Student: A methionine on one strand of this target, a DUF3846 domain-containing protein from Microbacteriaceae, sits among the tyrosines of a 64-residue minibinder.

The target sequence is: MANLRVHNDRLEVHLTPAEKSLALRGADVIVQRDDIRSAIITDDPWIWVRGIRRRGTEMPLVIAVGVWKTHSGSDFVLVKGKRQAVVLELSDGEFGRLVLSTSRAAELIDRLKVGGPSDDDAEADDAEPDADDFAQEETSGD

The starting binder is: PPADEKNFPDVIKELYRHYSPQELLYKFYYRFMRDNPGASFDDFDAGLEKHIEDIFDELARKLQ

How do they fit together?

Tutor: The structures and binding outcomes here are all computed predictions, not measurements. That methionine is target M59, which meets L25, Y26, Y29 and Y30 on binder helix 2. Binder helix 1 lies against the target around S21 and L24. Helix 3 covers target A18, L22 and V62, and forms salt bridges with K80 and R83.

Student: What does the first trial, L15F in binder helix 1, do?

Tutor: It is predicted to be strongly beneficial and becomes the running best. Leucine has no steady target contact, whereas phenylalanine rests against target S21. The larger ring probably reaches a surface that leucine cannot, outweighing the contacts that binder P21 loses with target L24 and binder E49 with target A18.

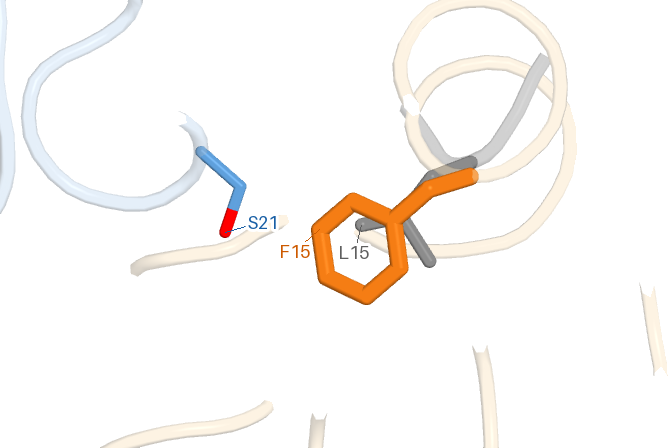
L15F beside target S21, with the old side chain gray, the new one orange and the target blue. These views use one predicted model apiece and draw its polar contacts as dashes; the text counts only contacts that most of the models share.

Student: How about D4Y/F41W, in the binder's opening loop and helix 3?

Tutor: The pair is predicted to be neutral and is not kept. Binder D4 only grazes target R55, while Y4 lies against P17. Binder W41 keeps the phenylalanine's contacts with target V62, K80 and G81, loses R83, and hydrogen-bonds to the V62 backbone. Binder F8 also shifts toward target P17 and K20, so gains and losses may cancel.

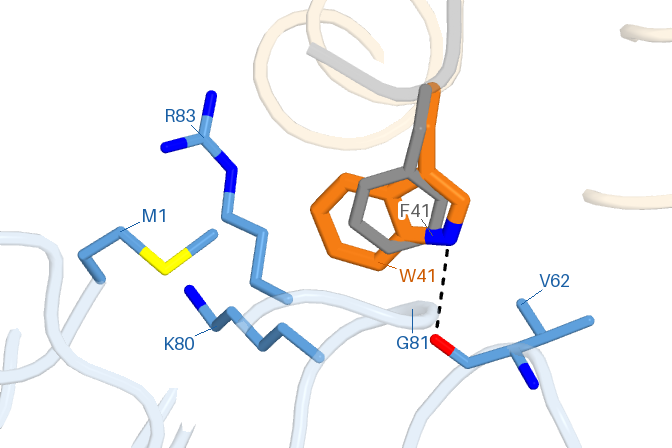
F41W with target M1, V62, K80, G81 and R83.

Student: And Y16V/Q22I, in helices 1 and 2?

Tutor: The calculation disfavors it, so it is dropped. Binder Y16 hydrogen-bonds to the backbone of target S21 and presses against S21 and L24, but the short valine hardly reaches L24. Binder I22 touches target T57, yet cannot make glutamine's hydrogen bond to the E58 backbone. Losing those bonds and the ring's packing plausibly explains the decline, though neither substitution can be blamed alone.

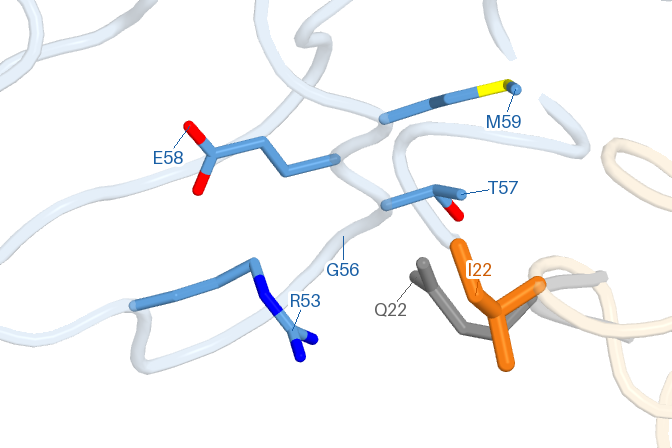
Q22I with target R53, G56, T57, E58 and M59.

Student: What happens with N7H in the opening loop?

Tutor: It is predicted to be neutral, and the running best stands. Neither asparagine nor histidine makes a lasting contact with the target.

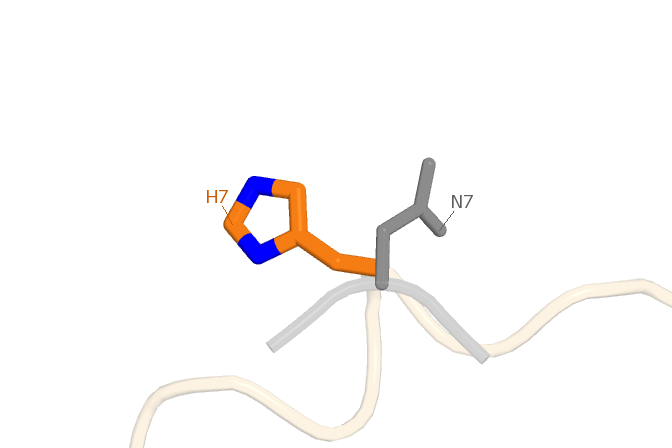
N7H, with no target residue near enough to draw.

Student: And P2W, near the binder's N terminus?

Tutor: By the model, it is no more or less likely to bind, so proline stays. Binder P2 touches target R55, while tryptophan finds no steady partner, suggesting that this contact matters little.

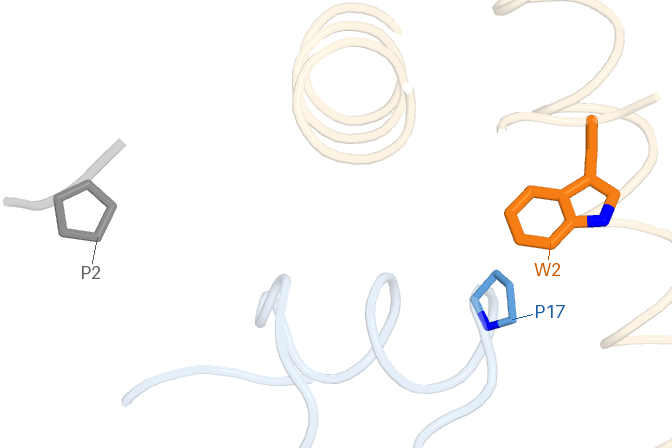
P2W near target P17, with the old binder superimposed on the new pose.

Student: What about L25R/Y29V in helix 2?

Tutor: That trial is predicted to be severely deleterious and is discarded. In the running best, binder L25 nestles against target T57, M59 and I63, and binder Y29 against M59 and V62. The variant cannot be placed reliably, so its contacts are unknown. Putting a charge into this largely nonpolar patch while shrinking an aromatic neighbor probably disrupts the packing, but the two effects cannot be separated.

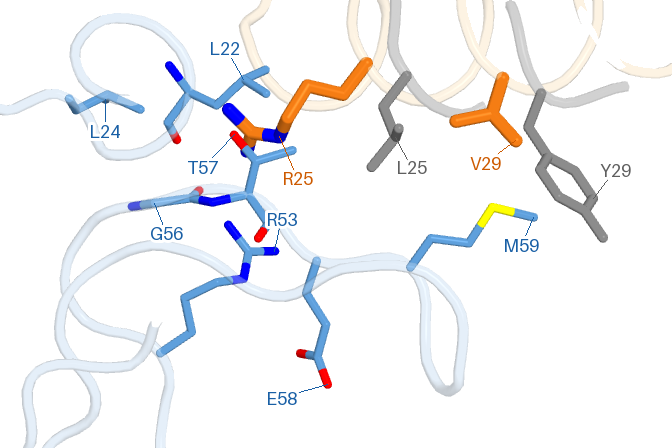
L25R/Y29V overlaid on the earlier design's pose, with target L22, L24, R53, G56, T57, E58 and M59.

Student: How does P2N fare?

Tutor: The calculation neither favors nor disfavors it, and it is set aside. Like tryptophan, asparagine gives up the contact with target R55. Binder F8 meanwhile trades target L24 and R25 for P17, with no apparent net effect.

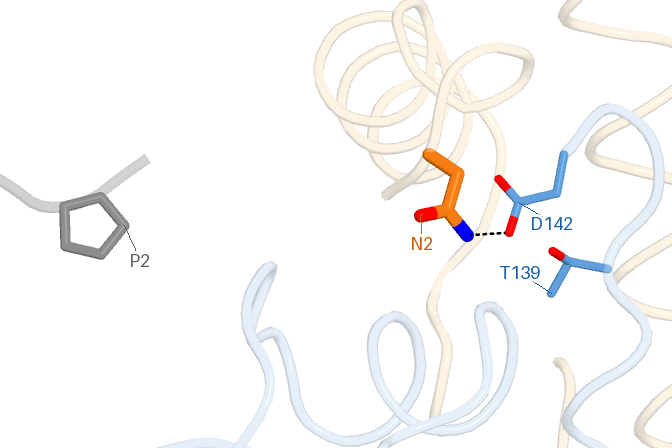
P2N with target T139 and D142, the old binder superimposed on the new pose.

Student: What comes of D4Y/D10A, in the opening loop and helix 1?

Tutor: This pair is favored by the calculation and joins L15F in the running best. Binder Y4 again replaces a glancing contact with target R55 by packing against P17, and binder F8 moves there from target L24, R25 and G26. Neither D10 nor A10 of the binder touches the target steadily.

Aromatic rings pack well on proline, but D4Y gives no predicted gain alongside F41W, so tyrosine cannot simply take the credit. Alanine might stabilize helix 1, or F41W might mask a benefit in the other pair.

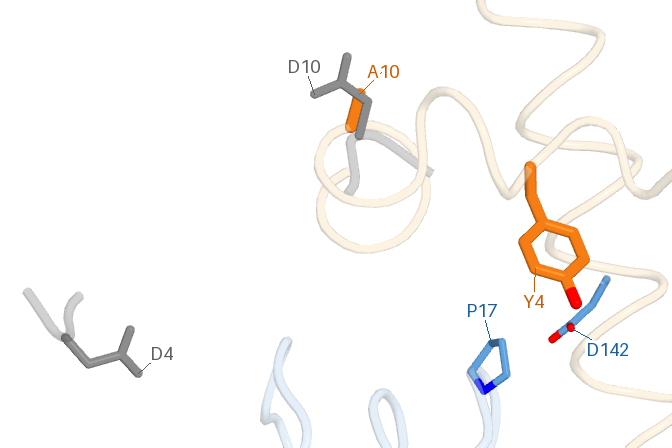
D4Y/D10A with target P17 and D142, the old binder superimposed on the new pose.

Student: What does E5T do in the opening loop?

Tutor: It is predicted to be neutral and is not carried forward. Binder E5 merely brushes target G141, and threonine has no stable contact, so little changes at the interface.

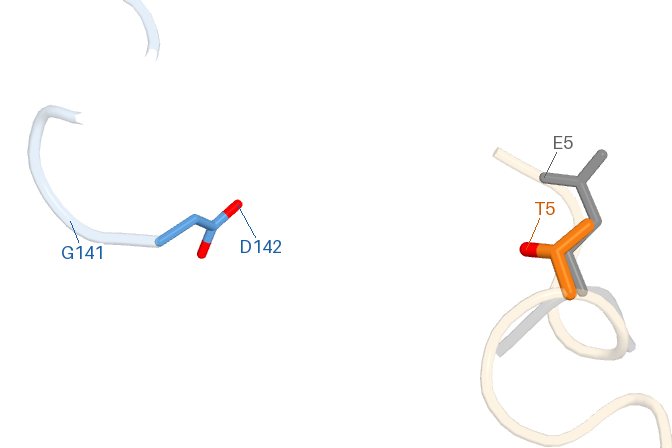
E5T with target G141 and D142.

Student: And D42N in helix 3?

Tutor: Binding is about as likely as before, by the model, so aspartate stays. Its salt bridge with target R83 becomes a hydrogen bond from the similarly shaped asparagine. A polar partner seems sufficient here, perhaps because binder D45 also pairs with that arginine.

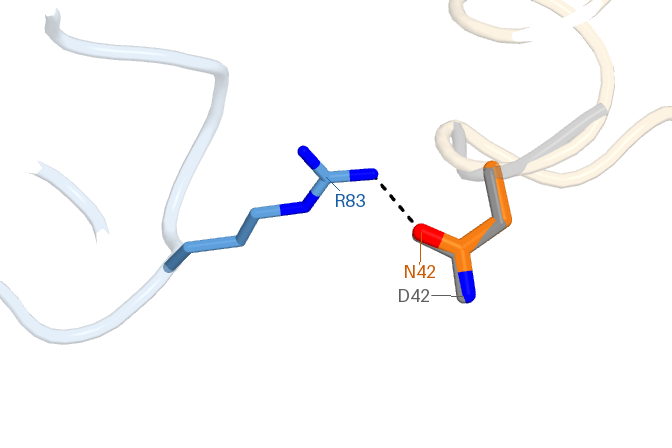
D42N beside target R83.

Student: How about Y26L/I52M, in helices 2 and 3?

Tutor: The calculation has no preference, leaving the running best unchanged. Binder L26 takes over the tyrosine's packing against target M59, and binder M52 covers target A18 and L22 as isoleucine does. Binder F56 also gains contact with A18. Both substituted positions appear to accept another sizable hydrophobic side chain.

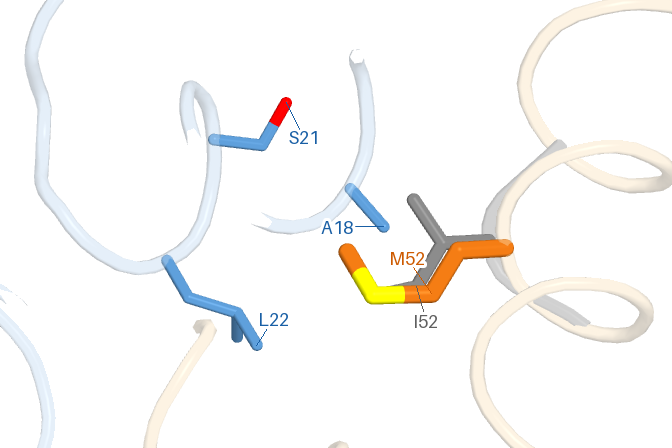
I52M with target A18, S21 and L22.

Student: What is the result for E5H?

Tutor: It is predicted to be neutral, and glutamate remains. Histidine, like threonine, loses the faint touch on target G141 and finds nothing steady in its place.

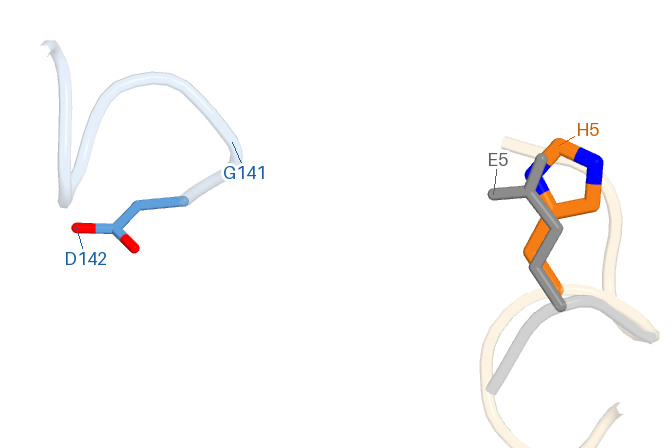
E5H with target G141 and D142.

Student: And I12Q in helix 1?

Tutor: By the model, this variant is more likely to bind, and it becomes the running best. Isoleucine leans on target K20 and S21, whereas glutamine hydrogen-bonds to S21 and the backbone of R25. Binder F56 also picks up target A18. A flexible amide seems to suit this spot, where a target helix gives way to a loop, although shape could matter as much as polarity.

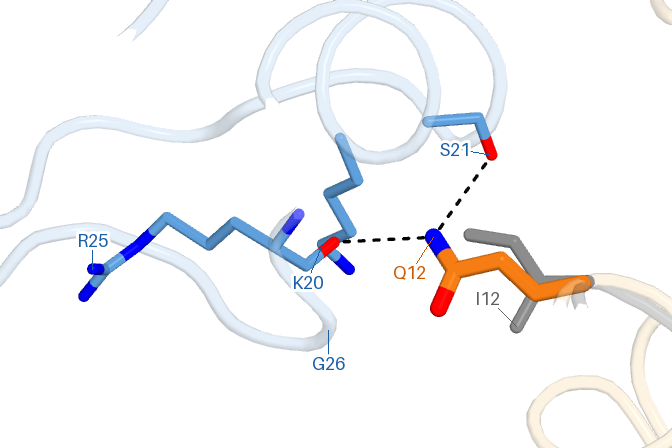
I12Q with target K20, S21, R25 and G26.

Student: What does Q12L do at that same position?

Tutor: It is predicted to be neutral, so glutamine is retained. Leucine rests against target S21 and makes neither hydrogen bond, yet does about as well. Those bonds are therefore unlikely to be the whole explanation for I12Q. Glutamine and leucine both lack isoleucine's branch next to the backbone, and may sit more comfortably in this helix.

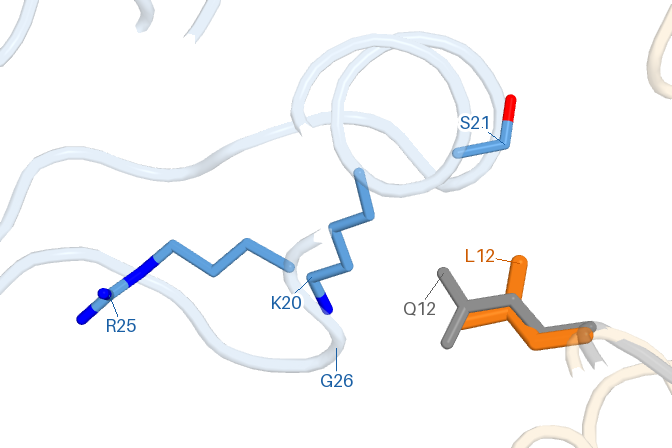
Q12L with target K20, S21, R25 and G26.

Student: How does E49Q in helix 3 turn out?

Tutor: It is neither favored nor disfavored by the calculation, and is left out. Glutamine loses the glutamate's packing against target T16 but keeps the hydrogen bond, which needs no charge.

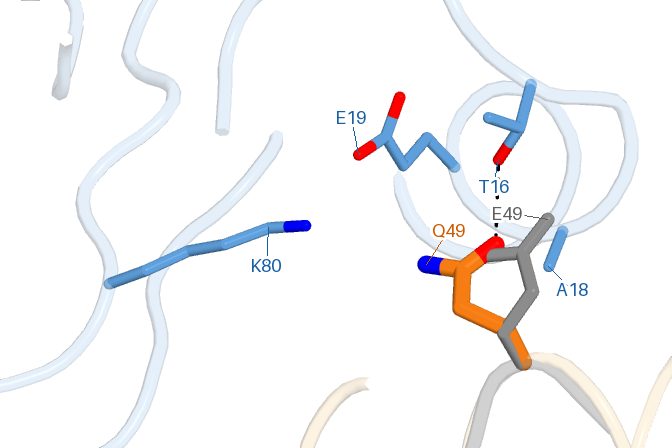
E49Q with target T16, A18, E19 and K80.

Student: And D43E/D45Y, in the same helix?

Tutor: Together they are predicted to be neutral, and neither is kept. Binder position 43 has no steady target contact either way. Binder D45 forms salt bridges with target K80 and R83, whereas Y45 hydrogen-bonds to target E19 and lies against E19, I63 and K80. Binder E49 also regains target A18. The new contacts may compensate for the lost charge pairs.

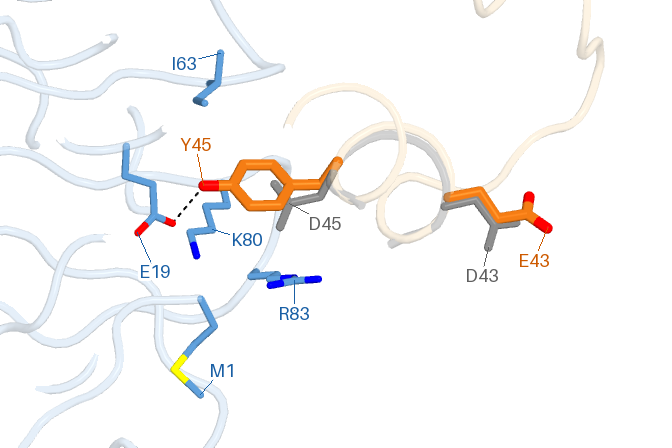
D43E/D45Y with target M1, E19, I63, K80 and R83.

Student: What about E5D/Q22R, in the opening loop and helix 2?

Tutor: The model finds it about equally likely to bind, so the running best holds. Binder E5, which now skims target P17, gives way to an aspartate with no steady contact. Binder R22 only grazes target T57 and E58, losing glutamine's bond to the E58 backbone. Binder L25, I52 and F56 shed some packing, while binder E49 gains a salt bridge with target K80 that may offset the losses.

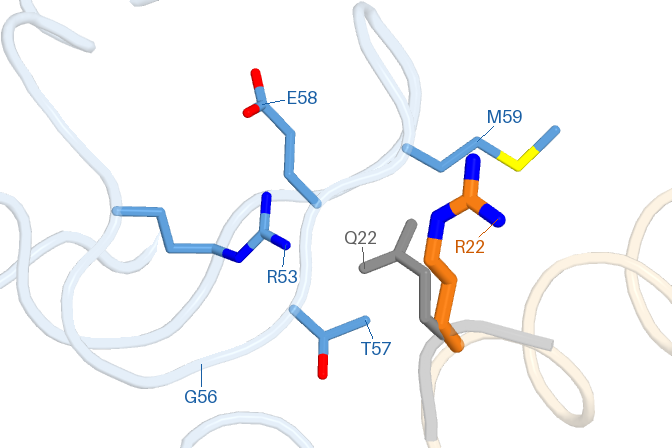
Q22R with target R53, G56, T57, E58 and M59.

Student: Which design is best overall?

Tutor: It is the one carrying D4Y/D10A/I12Q/L15F. By the model, it is far more likely to bind than the start, and its interface is predicted with confidence.

Its sequence is: PPAYEKNFPAVQKEFYRHYSPQELLYKFYYRFMRDNPGASFDDFDAGLEKHIEDIFDELARKLQ

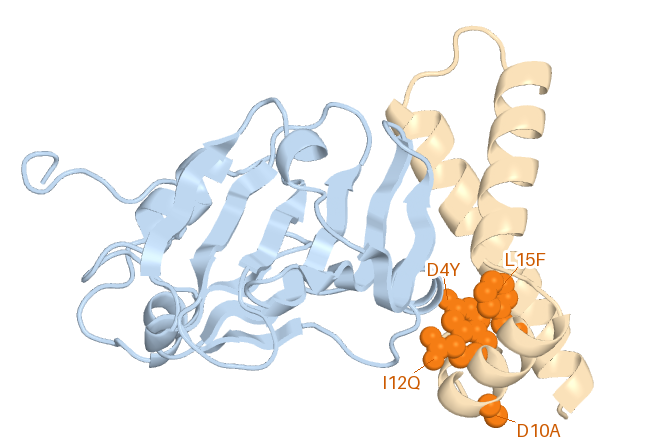
The final complex, with the target pale blue, the binder pale orange and the D4Y/D10A/I12Q/L15F side chains as orange spheres.

Student: So what does this target want from a binder?

Tutor: The predictions favor a hydrophobic cover over target M59, V62 and I63, supplied by binder L25, Y26, Y29, Y30, F41 and F44, with I52 and F56 against the target helix around A18. Near target S21, they favor phenylalanine over leucine at binder position 15, the clearest single gain, and glutamine or leucine at 12. Tyrosine at binder position 4, facing target P17, is favored together with alanine at 10.

The polar edge looks more forgiving. Binder positions 42 and 49 can offer either an acid or an amide to target R83 and T16, respectively, and the substitutions at loop positions 2, 5 and 7 make little difference. The predictions argue against replacing binder Y16 and Q22 together with aliphatic side chains that cannot hydrogen-bond to the target backbone and, above all, against combining a positive charge at 25 with a small side chain at 29 beside target M59.